A binder to this site on the Rap1a immunity protein domain-containing protein from Burkholderiales faces a mixed chemical problem. The surface is largely helical, with leucines, alanines and glycines interspersed among arginines and acidic residues, so nonpolar patches must be covered without leaving nearby charges buried and unpaired. All structures were modelled, and every binding outcome was a prediction drawn from the computed interface rather than a measurement.

Target sequence: MKALALSLALLLCPLHAPAQESAAQVTDAQLADYQLGLEAGCRSSGLRRGDSPAKIEAYCGCVMKTLRDNVTRGEWQQAFYFFSKDMPREEMQVLSAVTPKFQACR

Starting minibinder sequence: SVEERAEALYEELKRRFPRSFLARAVLRLFGMVLEMRGYKNPAVVRFLIAFLSDAARRPGVEEDPRLAEAVGQLKRIAEELLEEAEREARQ

Here is the predicted structure of the unmutated complex.
């Protein structure tokens, strides 16, 4: 009984979670958390490059604004969905139209 | 030293929150500051504190008491690092 319940819960977890059963179920709160993670990554990369805090704030602020201005809610949901499923290639593909625009933030 | 306590806290929080996306995001920047010894530069520490303060205001942090406590610990020790870095810069 408990082994079957655990197995069902595990099967339901992949079907309902980890994160979501579909991209449409991704919430605004989850997208805000996702964007925080993207900003943390941008700032960390800047530190690794040896950029000053002022340069990093300017660059990453511009990168995050570019994402907000060019990525639709549906695309955000799709990118987070792939991220939550550990599918980084698919995640990058969703954002691939916007990433070339980051050159203007340099 | 403050630096040793910061590193110990970082390692403990990585173990405590292995699957939290929010914790990993916050710890990614904190860990990079430690790795690069950025805590020697007050501007870098202020940059870290500003990020931690923003993270602390997120609903996903505020609504999770364990995560809220962890972010608070990181902020408090970052403030100690700032005081030390500022003291050293005046010498």
């Amino acid at each position: 009984m408990k082994a079957l319940a655990l197995s069902l819960a595990l099967l339901l977890c992949p079907l309902h979670a980890p994160a979501q059963e579909s991209a449409a179920q991704v919430t605004d709160a989850q997208l805000a958390d996702y964007q925080l993670g993207l900003e943390a990554g941008c700032r960390s990369s800047g530190l690794r490059r040896g950029d000053s805090p002022a340069k990093i704030e300017a660059y990453c602020g511009c990168v995050m604004k570019t994402l907000r201005d060019n990525v639709t809610r549906g695309e955000w949901q799709q990118a987070f969905y792939f991220f939550s499923k550990d599918m980084p290639r698919e995640e990058m593909q969703v954002l691939s139209a916007v990433t070339p625009k980051f050159q203007a933030c340099r | 030293s403050v630096e040793e306590r910061a590193e110990a806290l970082y390692e403990e929080l990585k173990r405590r929150f292995p699957r939290s996306f929010l914790a990993r995001a916050v710890l990614r920047l904190f860990g990079m500051v430690l790795e690069m010894r950025g805590y020697k530069n007050p501007a870098v520490v202020r940059f870290l504190i500003a990020f931690l303060s923003d993270a602390a205001r997120r609903p996903g942090v505020e609504e999770d008491p364990r995560l809220a406590e962890a972010v608070g610990q990181l902020k408090r020790i970052a403030e100690e690092l700032l005081e030390e870095a500022e003291r050293e810069a005046r010498q």

Each design was made from, and compared with, the current lead, which was initially the starting minibinder. All substitutions were in the binder.

## Design 1: F21→P and F47→R

In the F21→P, F47→R variant, predicted recognition of the target was far poorer than in the current lead. In binder helix 2, F21 had rested against target D33, Y34, G37 and F83, whereas proline made no lasting contact. In helix 3, R47 formed a salt bridge with target E57 but gave up the phenylalanine's contacts with target R43, L47 and I56. Loss of either ring could have been responsible.

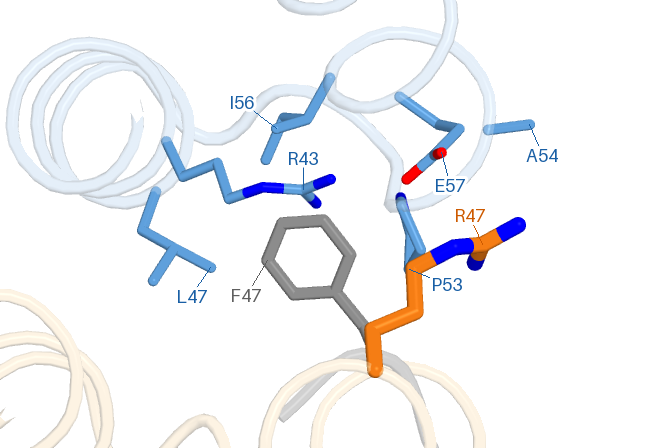
F47→R, with the old side chain gray, the new one orange, and target residues, including R43, L47, P53 and E57, blue. Each close-up shows one of several predicted models, with close polar atoms joined by dashes; only those that persist from model to model count as bonds in the text.

## Design 2: F21→I and V33→Y

Against the current lead, the F21→I, V33→Y variant lost heavily on predicted affinity. It could not be placed reliably on the target, leaving its contacts unknown. Binder V33, in helix 2, had only grazed target L47. Tyrosine may have been too bulky there, although the F21 ring was removed at the same time.

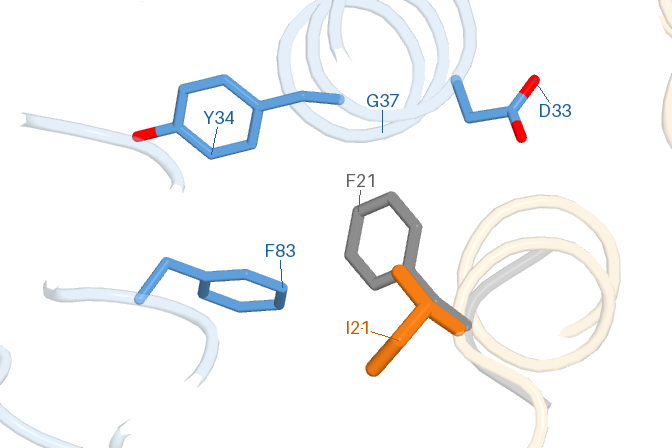
F21→I, superimposed on the earlier pose, beside target D33, Y34, G37 and F83.

## Design 3: A55→V

A55→V on the binder left predicted binding about flat, and the substitution was not kept. The larger helix 3 side chain turned a marginal contact with target L36 into full packing, and binder L22 and A25 also reached that leucine. However, binder F51 lost target A40, which may have offset these gains.

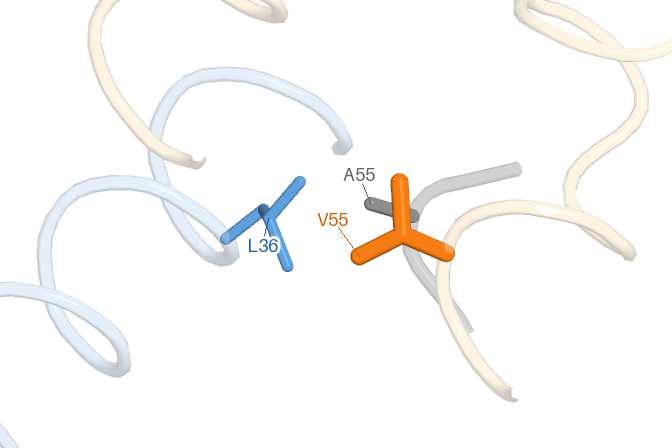
A55→V beside target L36.

## Design 4: E35→H

Variant E35→H, modelled against the target, showed a large loss in affinity. Neither side chain at this helix 2 position engaged the target consistently, and the only change was an added contact between binder M36 and target R48. The contacts did not explain the loss, though removing negative charge from a helix facing target arginines may have mattered.

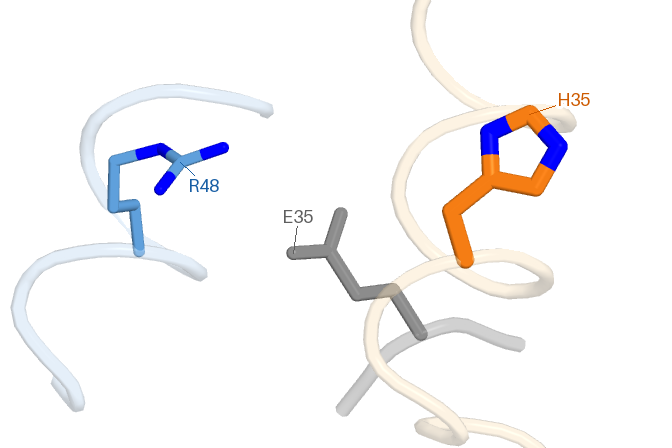
E35→H, shown with target R48.

## Design 5: F51→Q and R58→I

Computed affinity following F51→Q and R58→I turned out much lower, and no dependable binding geometry emerged. In the current lead, F51 of helix 3 covered target L36, A40 and R43, while binder loop residue R58 met target L36 and hydrogen-bonded to the backbone of target A32. Polar glutamine probably replaced the ring poorly, and an isoleucine side chain cannot donate that hydrogen bond.

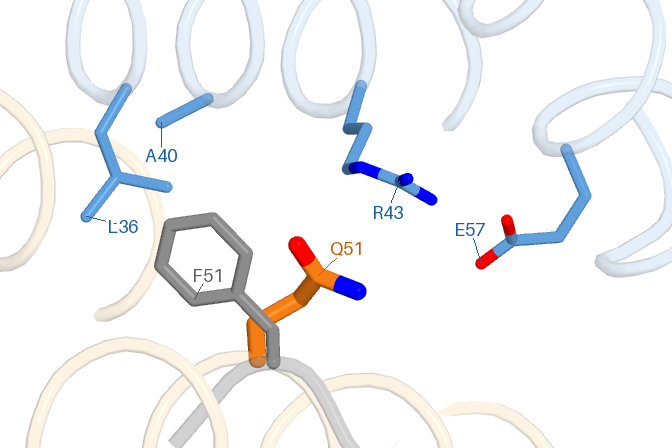
F51→Q with target L36, A40, R43 and E57.

## Design 6: M32→D and F51→L

With M32→D and F51→L, predicted binding weakened sharply. Binder M32, in helix 2, had lain across target S44, L47 and R48. Aspartate exchanged that packing for a hydrogen bond to S44 and a salt bridge with R48. Binder L51 lost target A40 and scarcely reached target L36 and R43. The new polar bonds apparently could not make up for the packing surrendered by two smaller side chains.

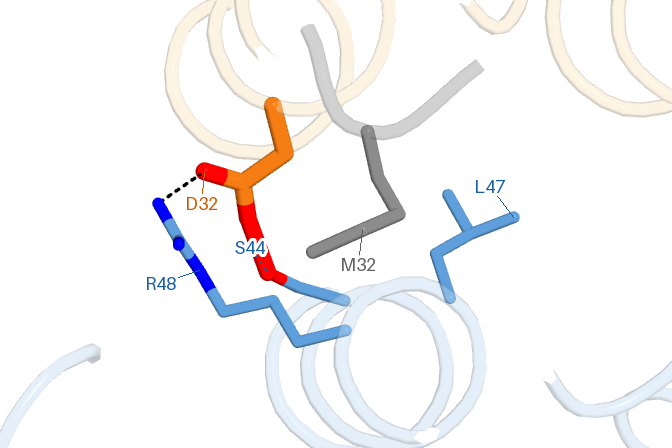
M32→D with target S44, L47 and R48.

## Design 7: F47→Y and F51→Y

In the F47→Y, F51→Y variant, modelled recognition was far poorer than in the current lead, and the binder's placement was uncertain. Each helix 3 ring had gained only a hydroxyl. Because the phenylalanines had packed against nonpolar target residues such as L36, A40 and I56, one or both hydroxyls may have been crowded or costly to bury.

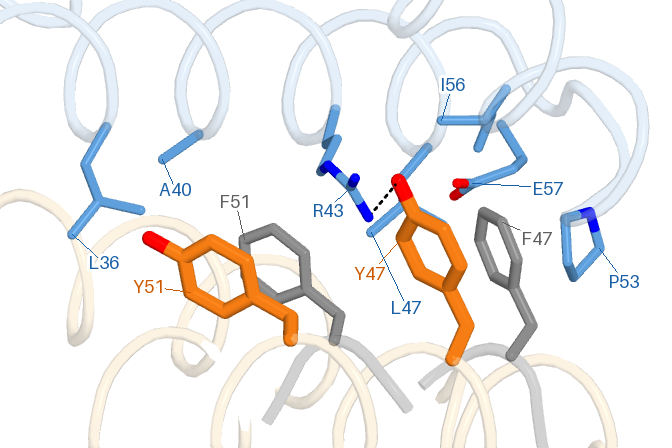
F47→Y and F51→Y with target residues including L36, A40, R43, L47 and I56.

## Design 8: M32→R and F47→R

Against the current lead, the M32→R, F47→R variant lost on predicted affinity. Binder R32 preserved methionine's packing and hydrogen-bonded to target S44, but brought a positive charge close to target R48. Binder R47 again paired with target E57 at the expense of the ring's other contacts. Charge repulsion and reduced packing were both plausible causes.

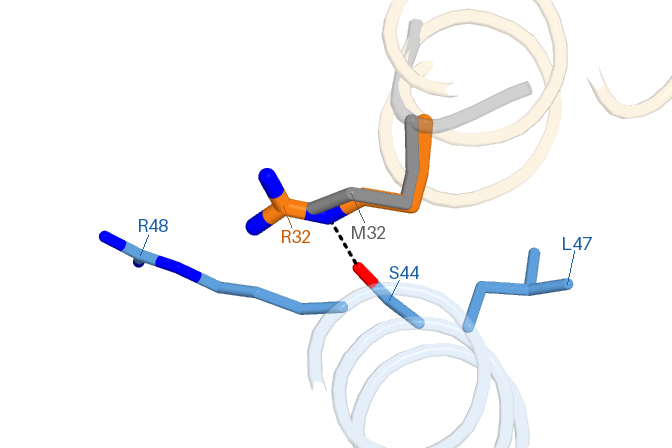
M32→R with target S44, L47 and R48.

## Design 9: A25→H and R58→I

A25→H and R58→I on the binder sent predicted binding far below that of the current lead. Binder A25, in helix 2, had sat lightly over target G37 and A40. Histidine pressed against target G37 and F83, while binder F21, L22 and R28 all lost contacts, suggesting that it wedged the helices apart. Binder I58 met target D33 and L36 but lacked arginine's hydrogen bond to the target backbone.

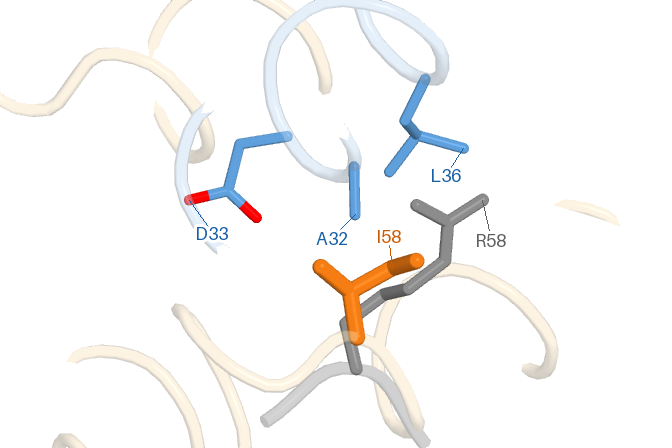
R58→I with target A32, D33 and L36.

## Design 10: A25→L and L29→M

The A25→L, L29→M variant, modelled against the target, showed a large loss in affinity and yielded no trustworthy complex. Binder L29, also in helix 2, had contacted target R43 and S44. The result again suggested limited room at binder position 25, but the effect of the methionine could not be separated.

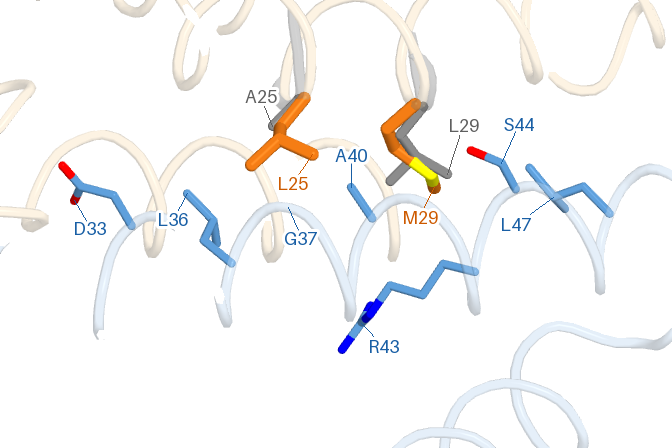
A25→L and L29→M, superimposed on the earlier pose, with target residues including G37, A40, R43 and S44.

## Design 11: F47→L and F51→S

Predicted affinity following F47→L and F51→S turned out much lower. No convincing bound arrangement was found. The two binder rings had together spanned the target surface from L36 to E57, and the smaller leucine and polar serine probably left too much of it uncovered.

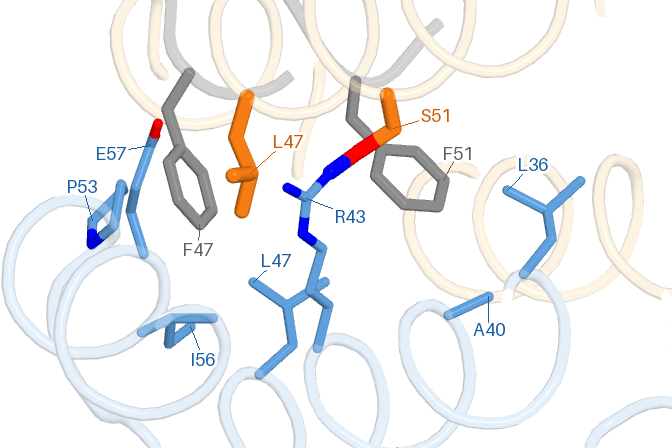
F47→L and F51→S with target residues including L36, R43, P53 and E57.

## Design 12: R28→L

With R28→L, predicted binding improved, and this design became the current lead. The helix 2 arginine had contacted target G41 without forming a salt bridge. Leucine settled against target A40 instead, and binder M36 gained contact with target R48. A compact nonpolar side chain probably suited this alanine and glycine patch better than an unpaired charge.

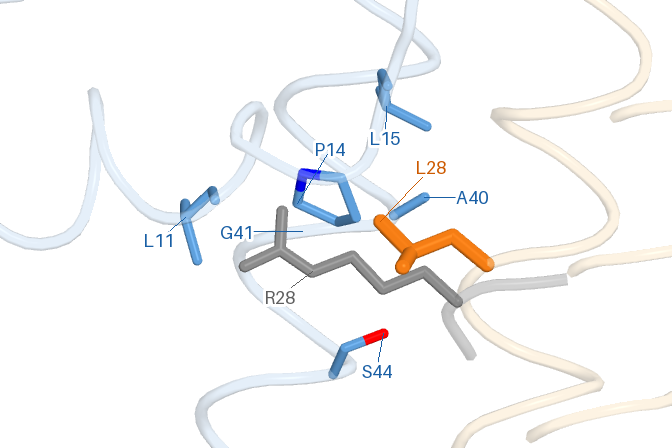
R28→L with target residues including L11, L15, A40 and G41.

## Design 13: L29→F and F51→Y

In the L29→F, F51→Y variant, predicted recognition was far poorer than in the current lead. Binder Y51 kept the phenylalanine's contacts and added a hydrogen bond to the backbone of target L36. Binder F29 traded target S44 for L47, while binder F47 lost that leucine and binder M36 lost target R48. The new ring may have displaced its neighbours, or burying the hydroxyl may have cost more than its bond returned.

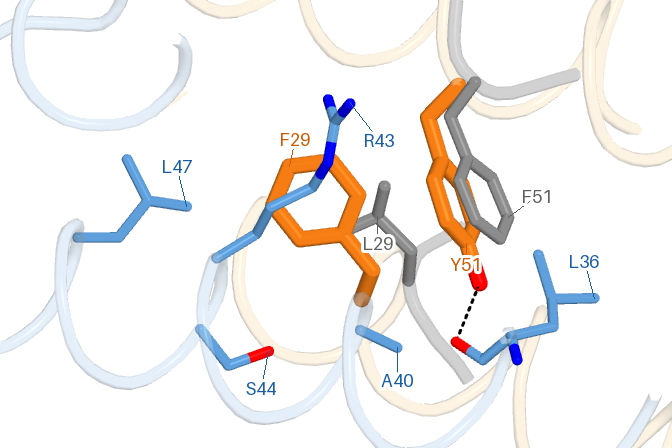
L29→F and F51→Y with target L36, A40, R43, S44 and L47.

## Design 14: M32→E and M36→Q

Against the current lead, the M32→E, M36→Q variant won on predicted affinity, and both helix 2 substitutions were carried forward. Binder E32 retained methionine's packing against target S44, L47 and R48, adding a hydrogen bond to S44 and a salt bridge with R48. Binder Q36 only brushed target L47 and R48, where methionine had packed. Glutamate seemed to combine the reach that aspartate lacked with the complementary charge that arginine lacked, although none was tested alone.

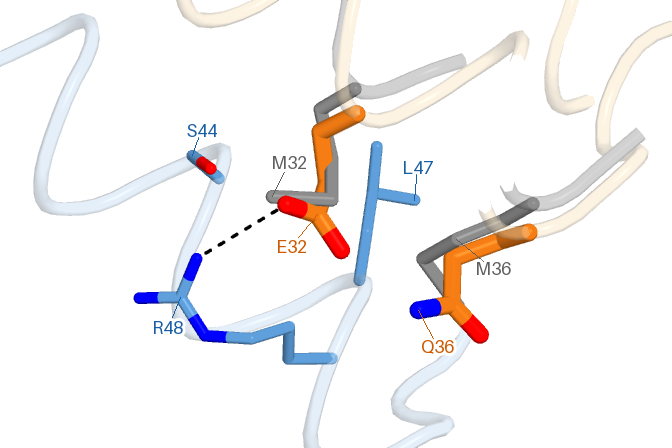
M32→E and M36→Q with target S44, L47 and R48.

## Design 15: G72→A

G72→A on the binder left computed binding essentially level with the current lead, and it was not adopted. Alanine generally favors helices more than glycine does, but neither residue at this helix 5 position made sustained contact with the target.

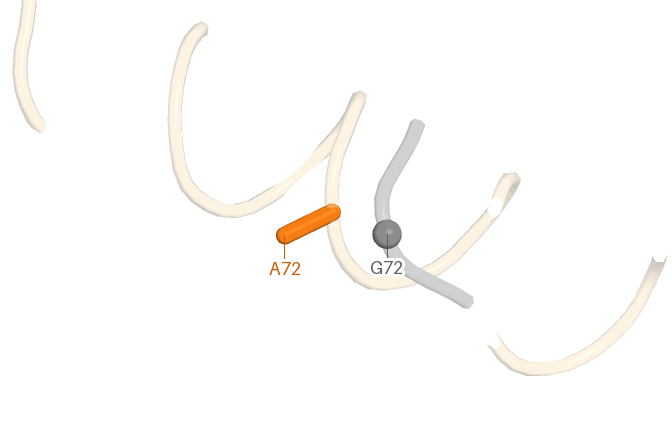
G72→A, with no target residue near enough to draw.

## Design 16: E3→R and E7→R

The E3→R, E7→R variant, modelled against the target, showed a loss in affinity. Both helix 1 positions stayed off the interface, and a new contact between binder V44 and target L47 did not account for the decline. The charge reversals may have acted indirectly, through the fold or longer-range electrostatics.

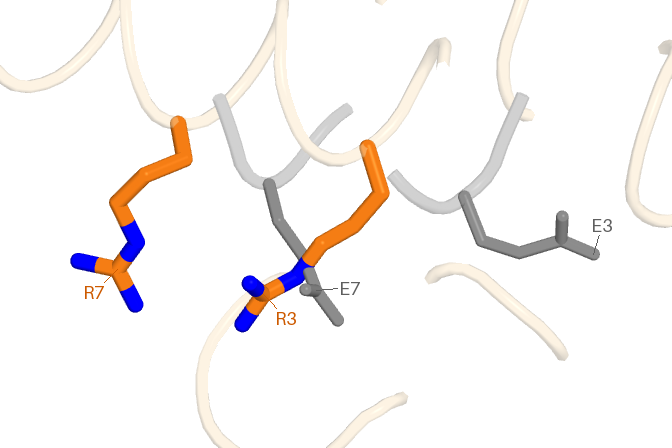
E3→R and E7→R, with no target residue in drawing range.

## Design 17: E7→R

Predicted affinity following E7→R alone turned out about unchanged, and the current lead was retained. Binder position 7 again did not engage the target. The preceding loss therefore probably arose from E3→R or from the two reversals together.

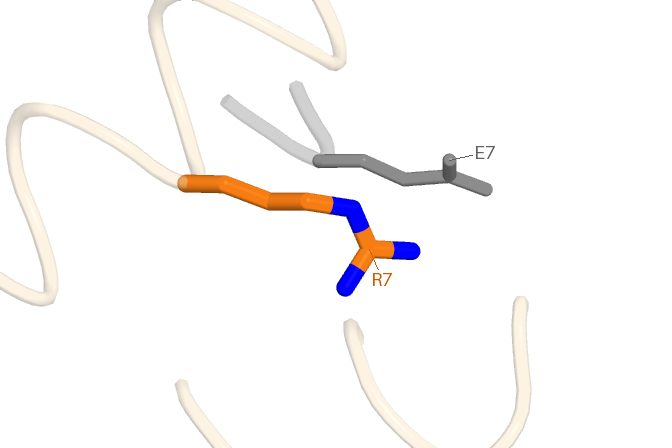
E7→R, with no target residue close enough to show.

## Design 18: S53→E and Q73→A

With S53→E and Q73→A, predicted binding weakened. These binder positions, in helices 3 and 5 respectively, had no persistent target contact before or after substitution, so the contacts offered no explanation.

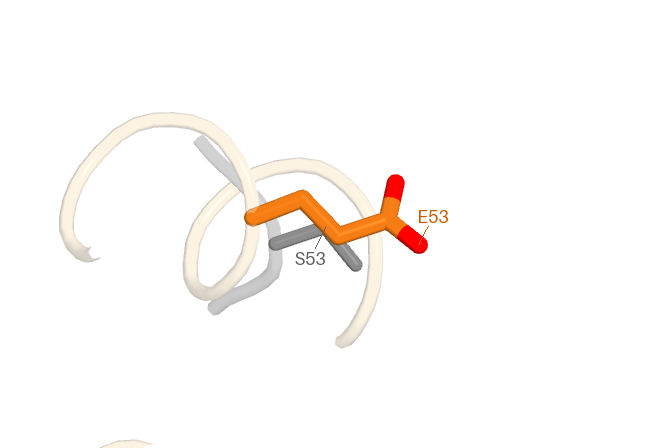
S53→E, with no target residue near enough to include.

## Design 19: F21→I and R58→Y

In the F21→I, R58→Y variant, predicted recognition improved over the current lead, and both substitutions were kept. Binder I21 retained target D33 and F83 while exchanging Y34 and G37 for the hydrophobic L15 and F80. In the binder loop, Y58 gave up arginine's hydrogen bond but lay against target A32 and L36, and binder A25 also reached L36. Better nonpolar packing was a likely cause, though neither substitution could be credited alone. The contrast with design 2 suggested that V33→Y had been the liability there, or that I21 depended on the other changes.

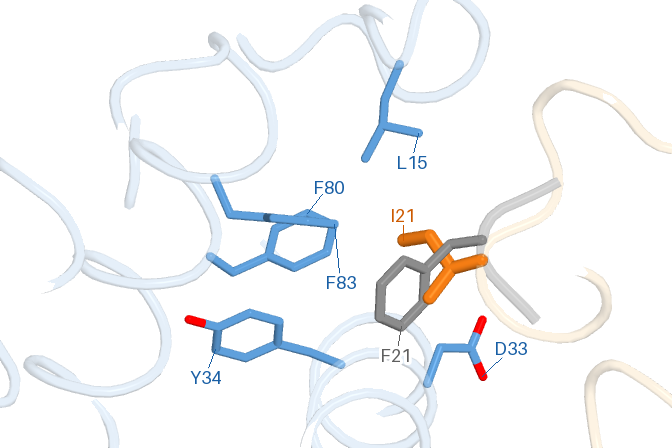
F21→I, with the old binder superimposed on the new pose, beside target L15, D33, Y34, F80 and F83.

## The resulting binder and the target's preferences

Design 19 was the best overall, carrying F21→I, R28→L, M32→E, M36→Q and R58→Y. Its predicted binding was far better than that of the starting minibinder, and its interface was modelled with confidence.

Final sequence: SVEERAEALYEELKRRFPRSILARAVLLLFGEVLEQRGYKNPAVVRFLIAFLSDAARYPGVEEDPRLAEAVGQLKRIAEELLEEAEREARQ

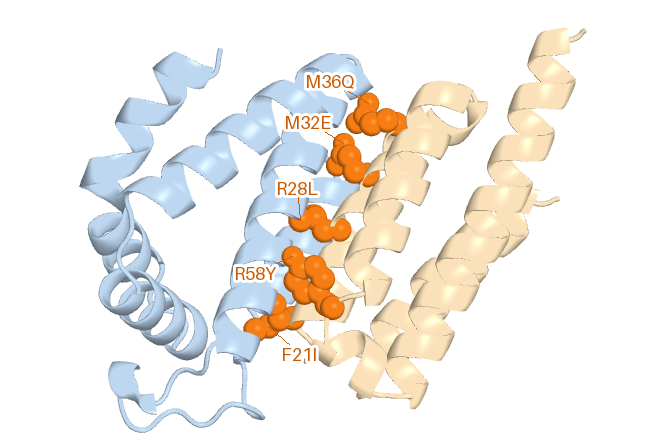
The final complex, with the target pale blue, the binder pale orange, and side chains that differ from the start as orange spheres.

The predictions favored a mostly nonpolar interface carried by binder helices 2 and 3 and the following loop. On helix 2, they favored hydrophobic side chains at position 21, near target F80 and F83, and at position 28, against target A40. Position 25 did best kept small, position 29 as leucine, and position 32 as a glutamate long enough to pack while pairing with target R48, accompanied by binder Q36. Binder L22, against target D33, and binder R24, hydrogen-bonded to the backbone of target L10, also took part but were never varied.

On helix 3, the predictions favored phenylalanine at both 47 and 51, alongside the unvaried V44 on target P53. Every design that replaced either ring fared worse, although always with another substitution present. In the loop, binder Y58 over target A32 and L36 was favored together with I21.

The predictions argued against bulk at binder position 25, positive charge facing target R48, and polar bonds gained at the expense of packing. They also favored retaining binder E35, whose replacement showed that a residue without direct contact was not necessarily free to change.